# Design review: a two-helix minibinder against the Kennedya yellow mosaic virus capsid protein

The binder covered a patch of the Kennedya yellow mosaic virus capsid protein made of several strands, a short helix and the loops around them. Methionine, phenylalanine, tyrosine and isoleucine side chains lay there among serines, glycines and a few acidic residues. The 66-residue binder rested both of its helices on this surface.

Target sequence: MATNHVLASQLPVNTKSSEIPLQSGTPPPTIIYPFQIEMASLGTADASDSISIASNSLLASVTTLYRHAKLTSLKATIHPTGQAPAFPTTVALAWVPYNSTATSAQILSVYGGQMFCIGGSINSLSPIDVPCNLTNVNPIIKDSVTYSDTPKLLLYSIAQETAPTLATCSVTITGTLTLHSPLLQATA

Starting binder: HLSAAQEKQFLEWMRKAAREYKEEQKAEAARNADSKESSEERSRRFQRGFQEMAQRQYQEFLRAIN

Predicted complex (target, then binder):
């Protein structure tokens, strides 16, 4: 008896019975899609921002082609520039559900919220990663229902009082989507 | 949740904290001129200290506006 539970295609290529061999049941292919989202540069002025992953236009474009989409990794990375040693920038980040009422000024009240001093005389110019704990937010971007608790990044930064004209750091978001159940006849 | 006025107070608190930490960086650099600690190790230690200081001062800020 053929079932949807044959996961590894362990069925023989041919099965001999009195009739035509039954099907091989393989699950639909799963595609791993890596992505990177660039954010505005920091350090020339104070900044406050809130960025939802589900509403990002690149990810929305990719997910229109599949019935199901799930985040399997997600992180923010702070990239210091050569301006950072002379012009340290304070940057605070937190990952929250999209429906959170927390504002960027409340980052240190949020579980996992962190604040960094980027640059200055002591700190290295190595990038700093701030991963999203996907067990604490809804990683499902697309399904038969709309979700309001997918990941959102809160950002707050303070430039030097005498700020440079060139950015001292930038923030990117990187991650992976797992996509499956393609909509092969998408018309738009 | 903070009001808009309290968010301005938060901004001022962050600026004060950032200035104090910048001065501590200078003082630490002077104290550790002969240190065998790598620049990466020193940077990680200072980032950890900054995060701990920021959390303590933020909790004091929250109490002050209560």
């Amino acid at each position: 008896m053929a079932t949807n539970h044959v996961l590894a295609s362990q069925l023989p290529v041919n099965t001999k019975s009195s009739e035509i061999p039954l099907q091989s049941g393989t699950p639909p292919p799963t595609i791993i899609y890596p992505f990177q989202i660039e954010m505005a540069s920091l350090g020339t002025a104070d900044a406050s921002d809130s960025i939802s992953i589900a509403s990002n236009s690149l990810l929305a474009s990719v997910t229109t082609l599949y019935r199901h989409a799930k985040l399997t990794s997600l992180k923010a990375t702070i990239h210091p520039t050569g301006q950072a040693p002379a012009f340290p920038t304070t940057v605070a980040l937190a990952w929250v559900p999209y429906n959170s009422t927390a504002t960027s000024a409340q980052i240190l009240s949020v579980y996992g919220g962190q604040m960094f001093c980027i640059g200055g005389s002591i700190n290295s110019l190595s990038p700093i990663d701030v991963p999203c704990n996907l067990t604490n937010v809804n990683p499902i971007i697309k399904d038969s229902v709309t979700y309001s608790d997918t990941p959102k990044l809160l950002l707050y930064s303070i430039a030097q009082e005498t700020a440079p004209t060139l950015a001292t750091c930038s923030v990117t978001i990187t991650g992976t989507l797992t996509l499956h159940s393609p909509l092969l006849q998408a018309t738009a | 949740h903070l009001s808009a006025a309290q968010e301005k107070q938060f901004l001022e608190w962050m600026r004060k904290a950032a200035r104090e930490y910048k001065e501590e960086q200078k003082a630490e650099a002077a104290r550790n001129a002969d240190s065998k600690e790598s620049s990466e190790e020193r940077s990680r230690r200072f980032q950890r200290g900054f995060q701990e200081m920021a959390q303590r001062q933020y909790q004091e800020f929250l109490r002050a506006i209560n």

All structures and outcomes here were computed, not measured in an assay. Each design was made from the current lead, initially the starting binder, and compared with it. Changes always refer to the binder.

## 1. F10L+L11V+A18S+Q25N

In the binder's first helix, Phe10 and Leu11 lay against target Tyr156, with Phe10 also reaching Ala105, and Ala18 grazed target Thr90. Binder Gln25 touched the target loop at Gly120 and Ile122 and hydrogen-bonded to its Ser121 backbone.

With these changes, the binder was predicted to hold the target less firmly, and they were dropped. It could not be placed reliably, so no contacts explained the loss. Shortening three contacting side chains at once may have loosened the helix's fit.

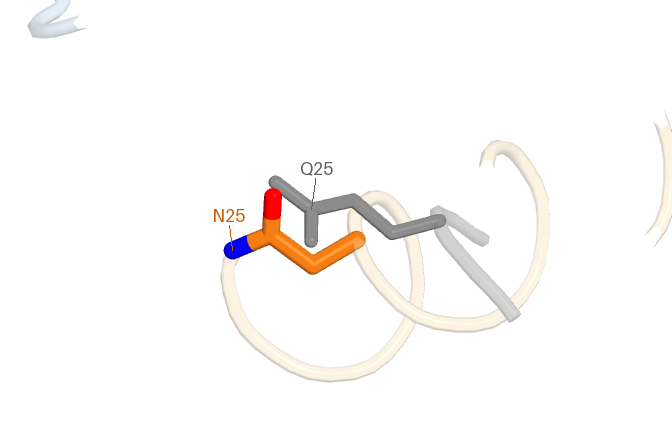
Q25N, with the old binder laid onto the new pose; close-ups show old side chains in gray, new ones in orange and any target residues in blue. Dashes in these pictures mark polar contacts in a single prediction; the discussion ignores those that don't recur across predictions.

## 2. Q25T+F46Q+Q47V

Like Gln25, Phe46 in the binder's second helix rested on target Ile122. Neighbouring Gln47 touched target Phe116 and Asn123 and hydrogen-bonded to the Cys117 backbone.

This variant was one to drop, with far worse predicted binding. Its pose was again uncertain. Threonine and valine are β-branched and suit helices poorly, and valine's side chain cannot hydrogen-bond; either effect, or the missing aromatic ring, could have contributed.

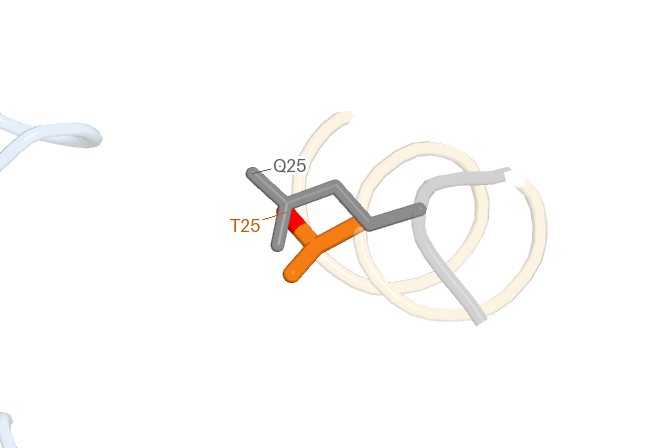
Q25T, with the old binder laid onto the new pose.

## 3. H1S+Q47N

His1, at the binder's N-terminus, touched target Thr101. The second change took one methylene from Gln47, which reached the backbone of target Cys117.

The variant behaved in the model as roughly equivalent to the current lead and was not kept. Binder Ser1 only brushed target Gln106, and Asn47 bonded to target Asn123 instead. Binder Tyr21 picked up a bond to the Cys117 backbone, which may have compensated.

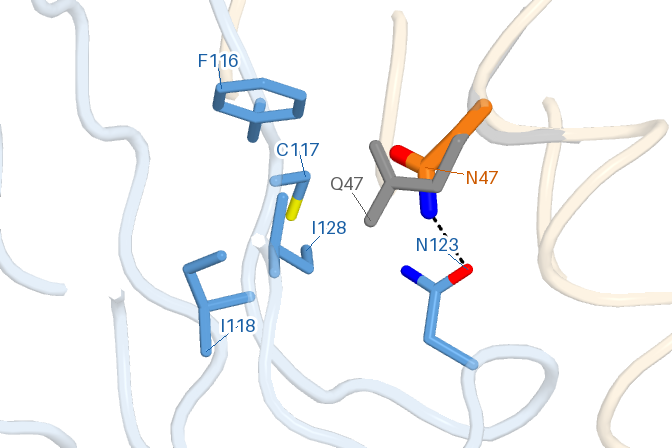
Q47N among target Phe116, Cys117, Ile118, Asn123 and Ile128.

## 4. H1S+F10W

Binder His1, beside target Thr101, again became serine. Binder Phe10, which lay against target Ala105 and Tyr156, received a larger ring.

With H1S+F10W, the binder was predicted to hold the target far more firmly, and it became the current lead. Trp10 stayed on target Ala105 and hydrogen-bonded to Tyr156, while binder Leu2 reached target Gln106. Since H1S had appeared in a neutral design, tryptophan was the likelier cause: its indole offers both a broad packing face and an NH donor that phenylalanine lacks.

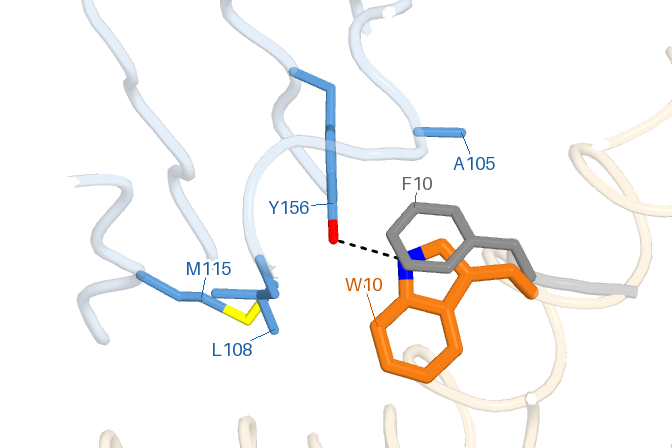
F10W with target Ala105, Leu108, Met115 and Tyr156.

## 5. K22Y+Q47N

Binder Lys22, in the first helix, touched target Pro88 and hydrogen-bonded to Gln160. Binder Gln47 met target Phe116 and the Cys117 backbone.

The pair brought no clear predicted gain or loss and was set aside. Tyr22 lay against target Gly120 and Ile122 and bonded to Ser121, while Asn47 again switched to target Asn123. The new loop contacts may merely have balanced those given up.

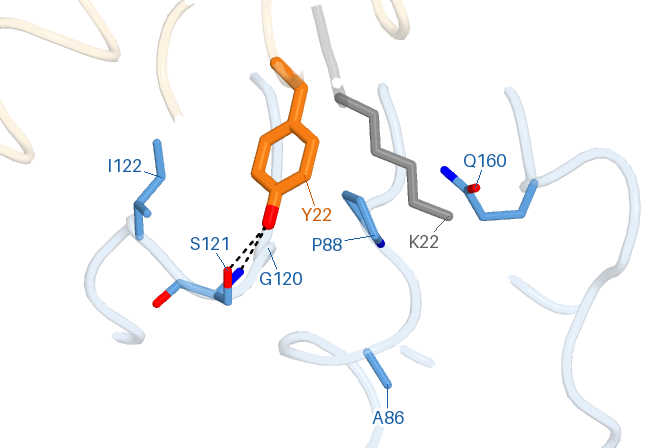
K22Y with target Pro88, Gly120, Ser121, Ile122 and Gln160.

## 6. E7Q+Y21F+Q25K+Q55R

Binder Glu7 bonded to target Thr103, Tyr21 rested on target Cys117, and Gln25 bonded along the target backbone between Gly119 and Asn123. In the binder's second helix, Gln55 bonded to the backbone of target Leu108.

The variant behaved as a severely compromised binder in the prediction and was dropped. Phe21 made no stable contact, Lys25 only grazed target Ile122, and Trp10 lost its bond to target Tyr156. New hydrogen bonds from Gln7 and Arg55 apparently could not offset these losses along the first helix.

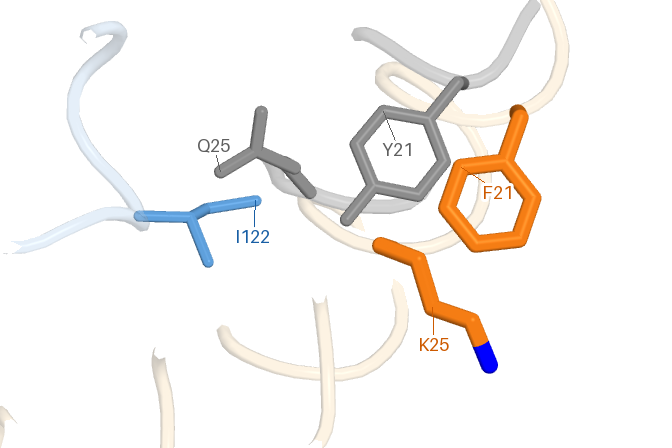
Q25K and Y21F near target Ile122, with the old binder laid onto the new pose.

## 7. Y21F+Q25E+Q51L

This design also altered binder Tyr21 and Gln25, which met target Cys117 and the following loop. The third change replaced Gln51, which rested on target Phe116.

With these changes, the binder was expected to hold the target about as firmly, so the current lead stayed. Phe21 and Glu25 largely let go, while Leu51 settled against target Gln114 and Met115. Gln25's backbone bonds thus seemed dispensable here, and their loss alone probably did not explain design 6.

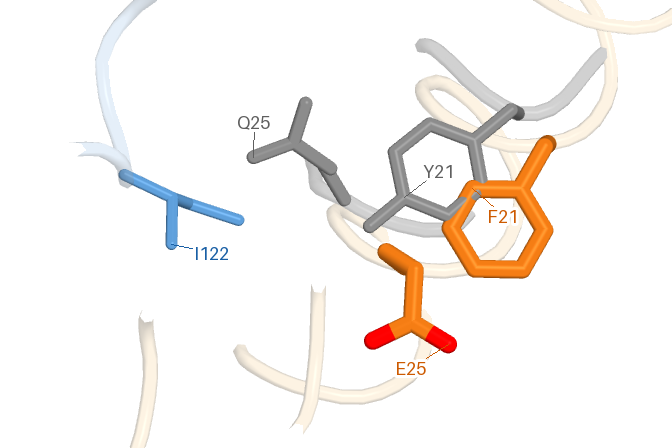
Q25E and Y21F near target Ile122, with the old binder laid onto the new pose.

## 8. Q51S+Q55R

Both changes fell in the second helix, where Gln51 touched target Phe116 and Gln55 bonded to the backbone of target Leu108.

This variant was dropped for weaker predicted binding. Ser51 bonded to the target backbone at Met115, and Arg55 at Leu108 and Gly113, but binder Met14 lost target Ile158. Serine may have been too small to replace glutamine's packing, despite the added hydrogen bonds.

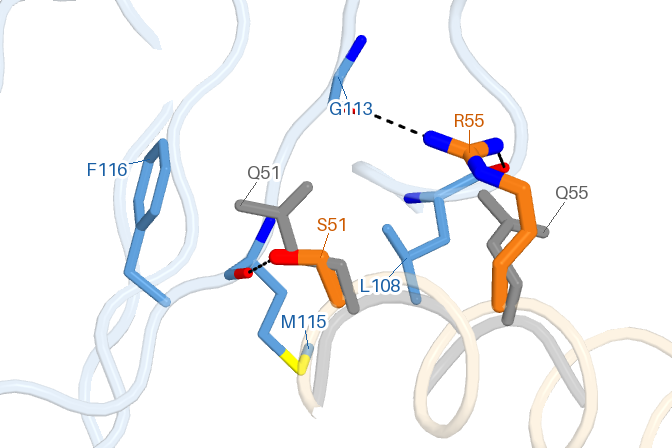
Q51S and Q55R with target Leu108, Gly113, Met115 and Phe116.

## 9. K22Y+A54G+Y58W

Binder Lys22 met target Pro88 and Gln160, and Ala54 touched target Met115. Binder Tyr58 lay on Leu108 and Ser109 of the target's short helix, hydrogen-bonding to the serine.

The variant behaved as an improved binder in the model and became the current lead. Tyr22 engaged target Gly120, Ser121 and Ile122 while retaining Pro88. Trp58 kept the bond to target Ser109 and spanned Gln106 and Leu108, whereas Gly54 made little contact. The broader aromatic coverage probably helped, though no change was isolated and K22Y had earlier been part of a neutral pair.

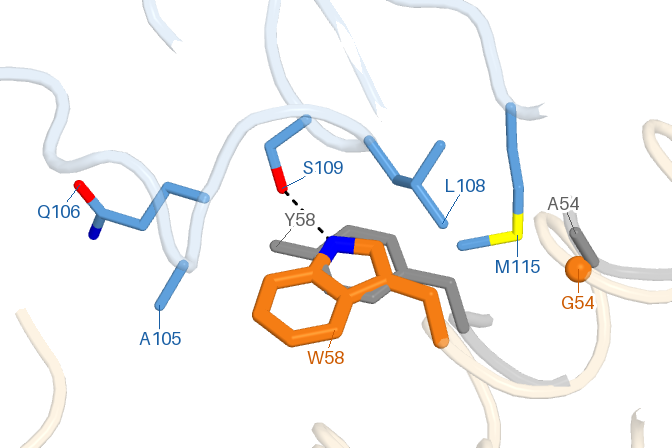
Y58W and A54G with target Ala105, Gln106, Leu108, Ser109 and Met115.

## 10. L11F+S39L+Q47N+Q57E

Binder Leu11 sat against target Asp46, Tyr156 and Ile158, and Gln47 bonded to the backbone of target Cys117. Binder Ser39 and Gln57 had no lasting contact.

This variant was a keeper, with slightly better predicted binding, and became the current lead. Phe11 met the same partners as leucine, and Leu39 reached target Asn123 and Ser124. This time Asn47 held the Cys117 backbone bond, while Glu57 stayed clear of the target. Extra packing at binder position 11 or 39 could account for the small gain.

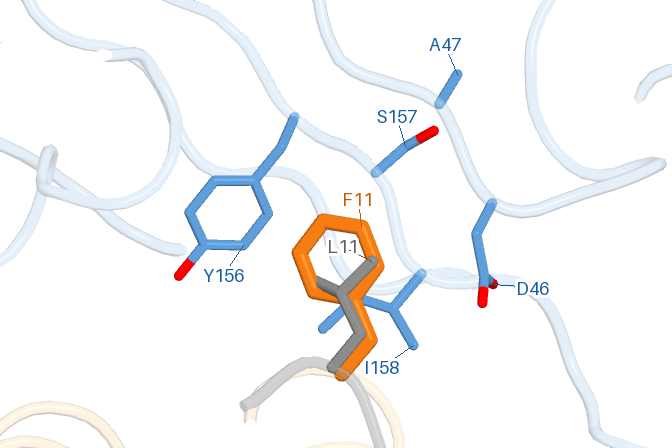
L11F with target Asp46, Ala47, Tyr156, Ser157 and Ile158.

## 11. Q51L+Q55R

In the current lead, Gln51 touched target Gln114 and bonded to the backbone on either side, at Gly113 and Met115. Binder Gln55 lay on target Leu108 and bonded to its backbone.

With Q51L+Q55R, the modelled binder held the target about as firmly, and neither change was kept. Leu51 rested on target Gln114 and Met115, while Arg55 only skimmed the surface. Leucine's nonpolar bulk may have made up for the lost hydrogen bonds.

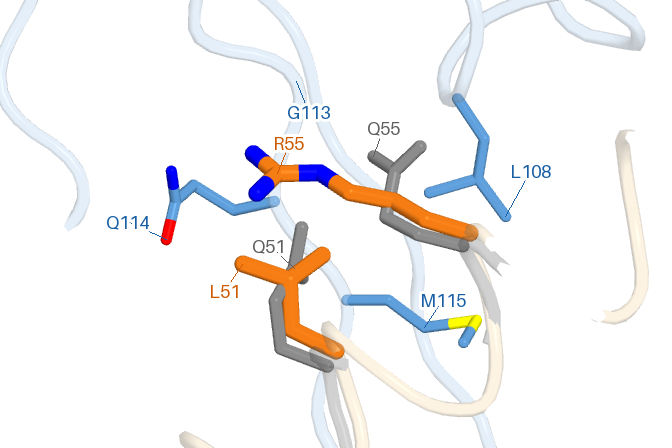
Q51L and Q55R with target Leu108, Gly113, Gln114 and Met115.

## 12. L39P+Q55R+W58F

Binder Leu39 touched target Asn123 and Ser124, and Gln55 engaged target Leu108. Binder Trp58 covered target Gln106 and Leu108 and bonded to Ser109.

The prediction showed no real gain or loss, leaving the current lead in place. Phe58 kept the packing without the hydrogen bond, Pro39 made only glancing contact, and Arg55 added a bond to the backbone of target Gly113. A ring at binder position 58 may therefore have mattered more than its bond to Ser109.

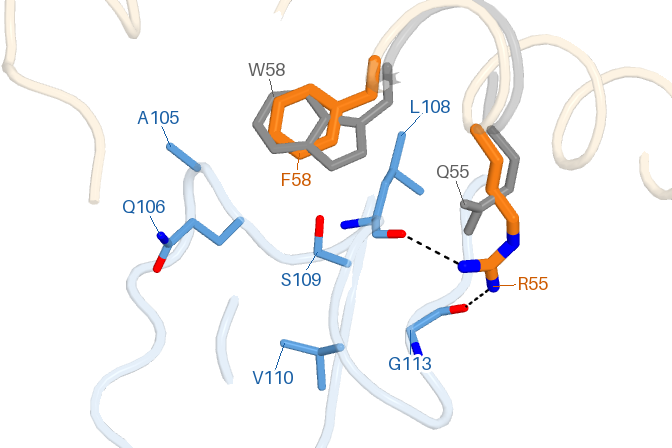
W58F and Q55R with target Gln106, Leu108, Ser109 and Gly113.

## 13. E7Y+W58M

Binder Glu7 rested on target Ala105, while Trp58 met target Gln106, Leu108 and Ser109.

The variant behaved computationally as a compromised binder and was dropped. Tyr7 spread over target Ser48, Ser104 and Ala105, but Met58 retained only target Leu108, and binder Gln51 and Gln55 both lost bonding to the target backbone. Removing the ring plausibly loosened the second helix, although a cost from Tyr7 could not be excluded.

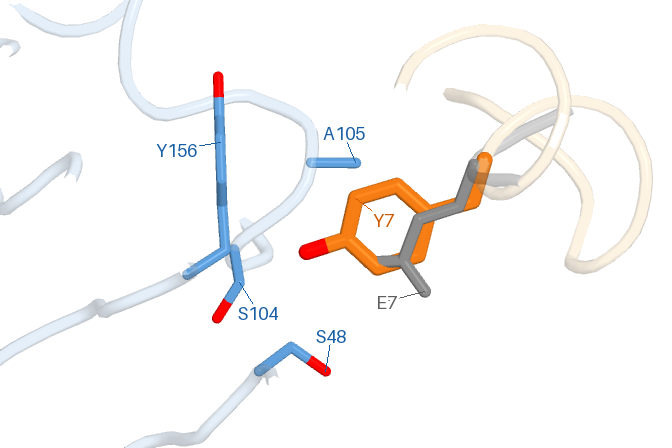
E7Y with target Ser48, Ser104, Ala105 and Tyr156.

## 14. R15L+S43L+Q51V

Binder Arg15 formed a salt bridge with target Asp46 and bonded to the Ala159 backbone. Binder Ser43 bonded to the target backbone at Ser124, as Gln51 did at Gly113 and Met115.

With these changes, the binder was predicted to hold the target far less firmly, and they were dropped. No dependable pose emerged to explain why. The nonpolar replacements could make none of those side-chain bonds, a likely cost that could not be assigned to any one position.

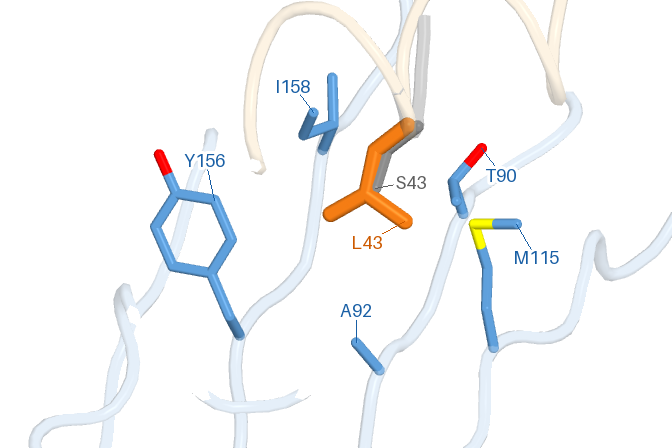
S43L with target Thr90, Ala92, Met115, Tyr156 and Ile158, the old binder laid onto the new pose.

## What the predictions favored

Design 10 was the best overall, with predicted binding far better than the start. It carried H1S+F10W+L11F+K22Y+S39L+Q47N+A54G+Q57E+Y58W.

Final binder: SLSAAQEKQWFEWMRKAAREYYEEQKAEAARNADSKESLEERSRRFNRGFQEMGQREWQEFLRAIN

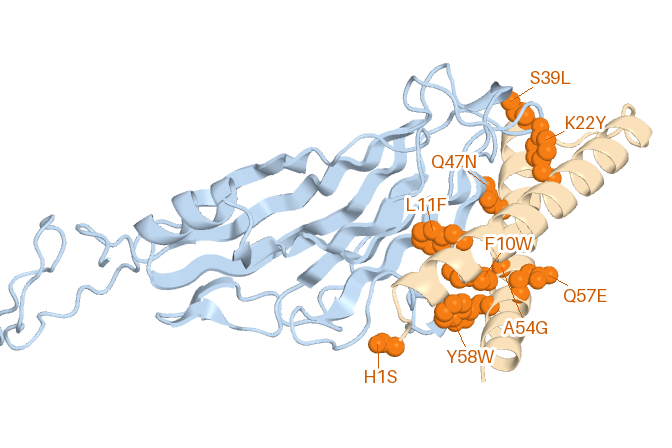
The final complex, with the target pale blue, the binder pale orange and side chains that differ from the start as orange spheres.

The predictions favored large aromatic side chains on the binder: Trp10 and, more tentatively, Phe11 at target Tyr156; Tyr22 on the target's Gly120–Ile122 loop; and tryptophan or phenylalanine at position 58 against target Leu108. Binder Met14 and Phe50 covered target Met115, and Arg15 and Arg19 paired with target Asp46 and Glu161, though of those four only Arg15 was varied.

Along the target's accessible backbone, the favored binders had serine at position 43, asparagine or glutamine at 47, and glutamine or leucine at 51. Arginine at 55 offered no evident advantage over glutamine.

The predictions argued against combinations that shrank binder positions 10 and 11, removed the ring at 46 or 58, put lysine at 25 or serine at 51, placed β-branched residues in the contacting helix faces, or made Arg15 and Ser43 nonpolar. Every design combined changes, so each preference remained an inference.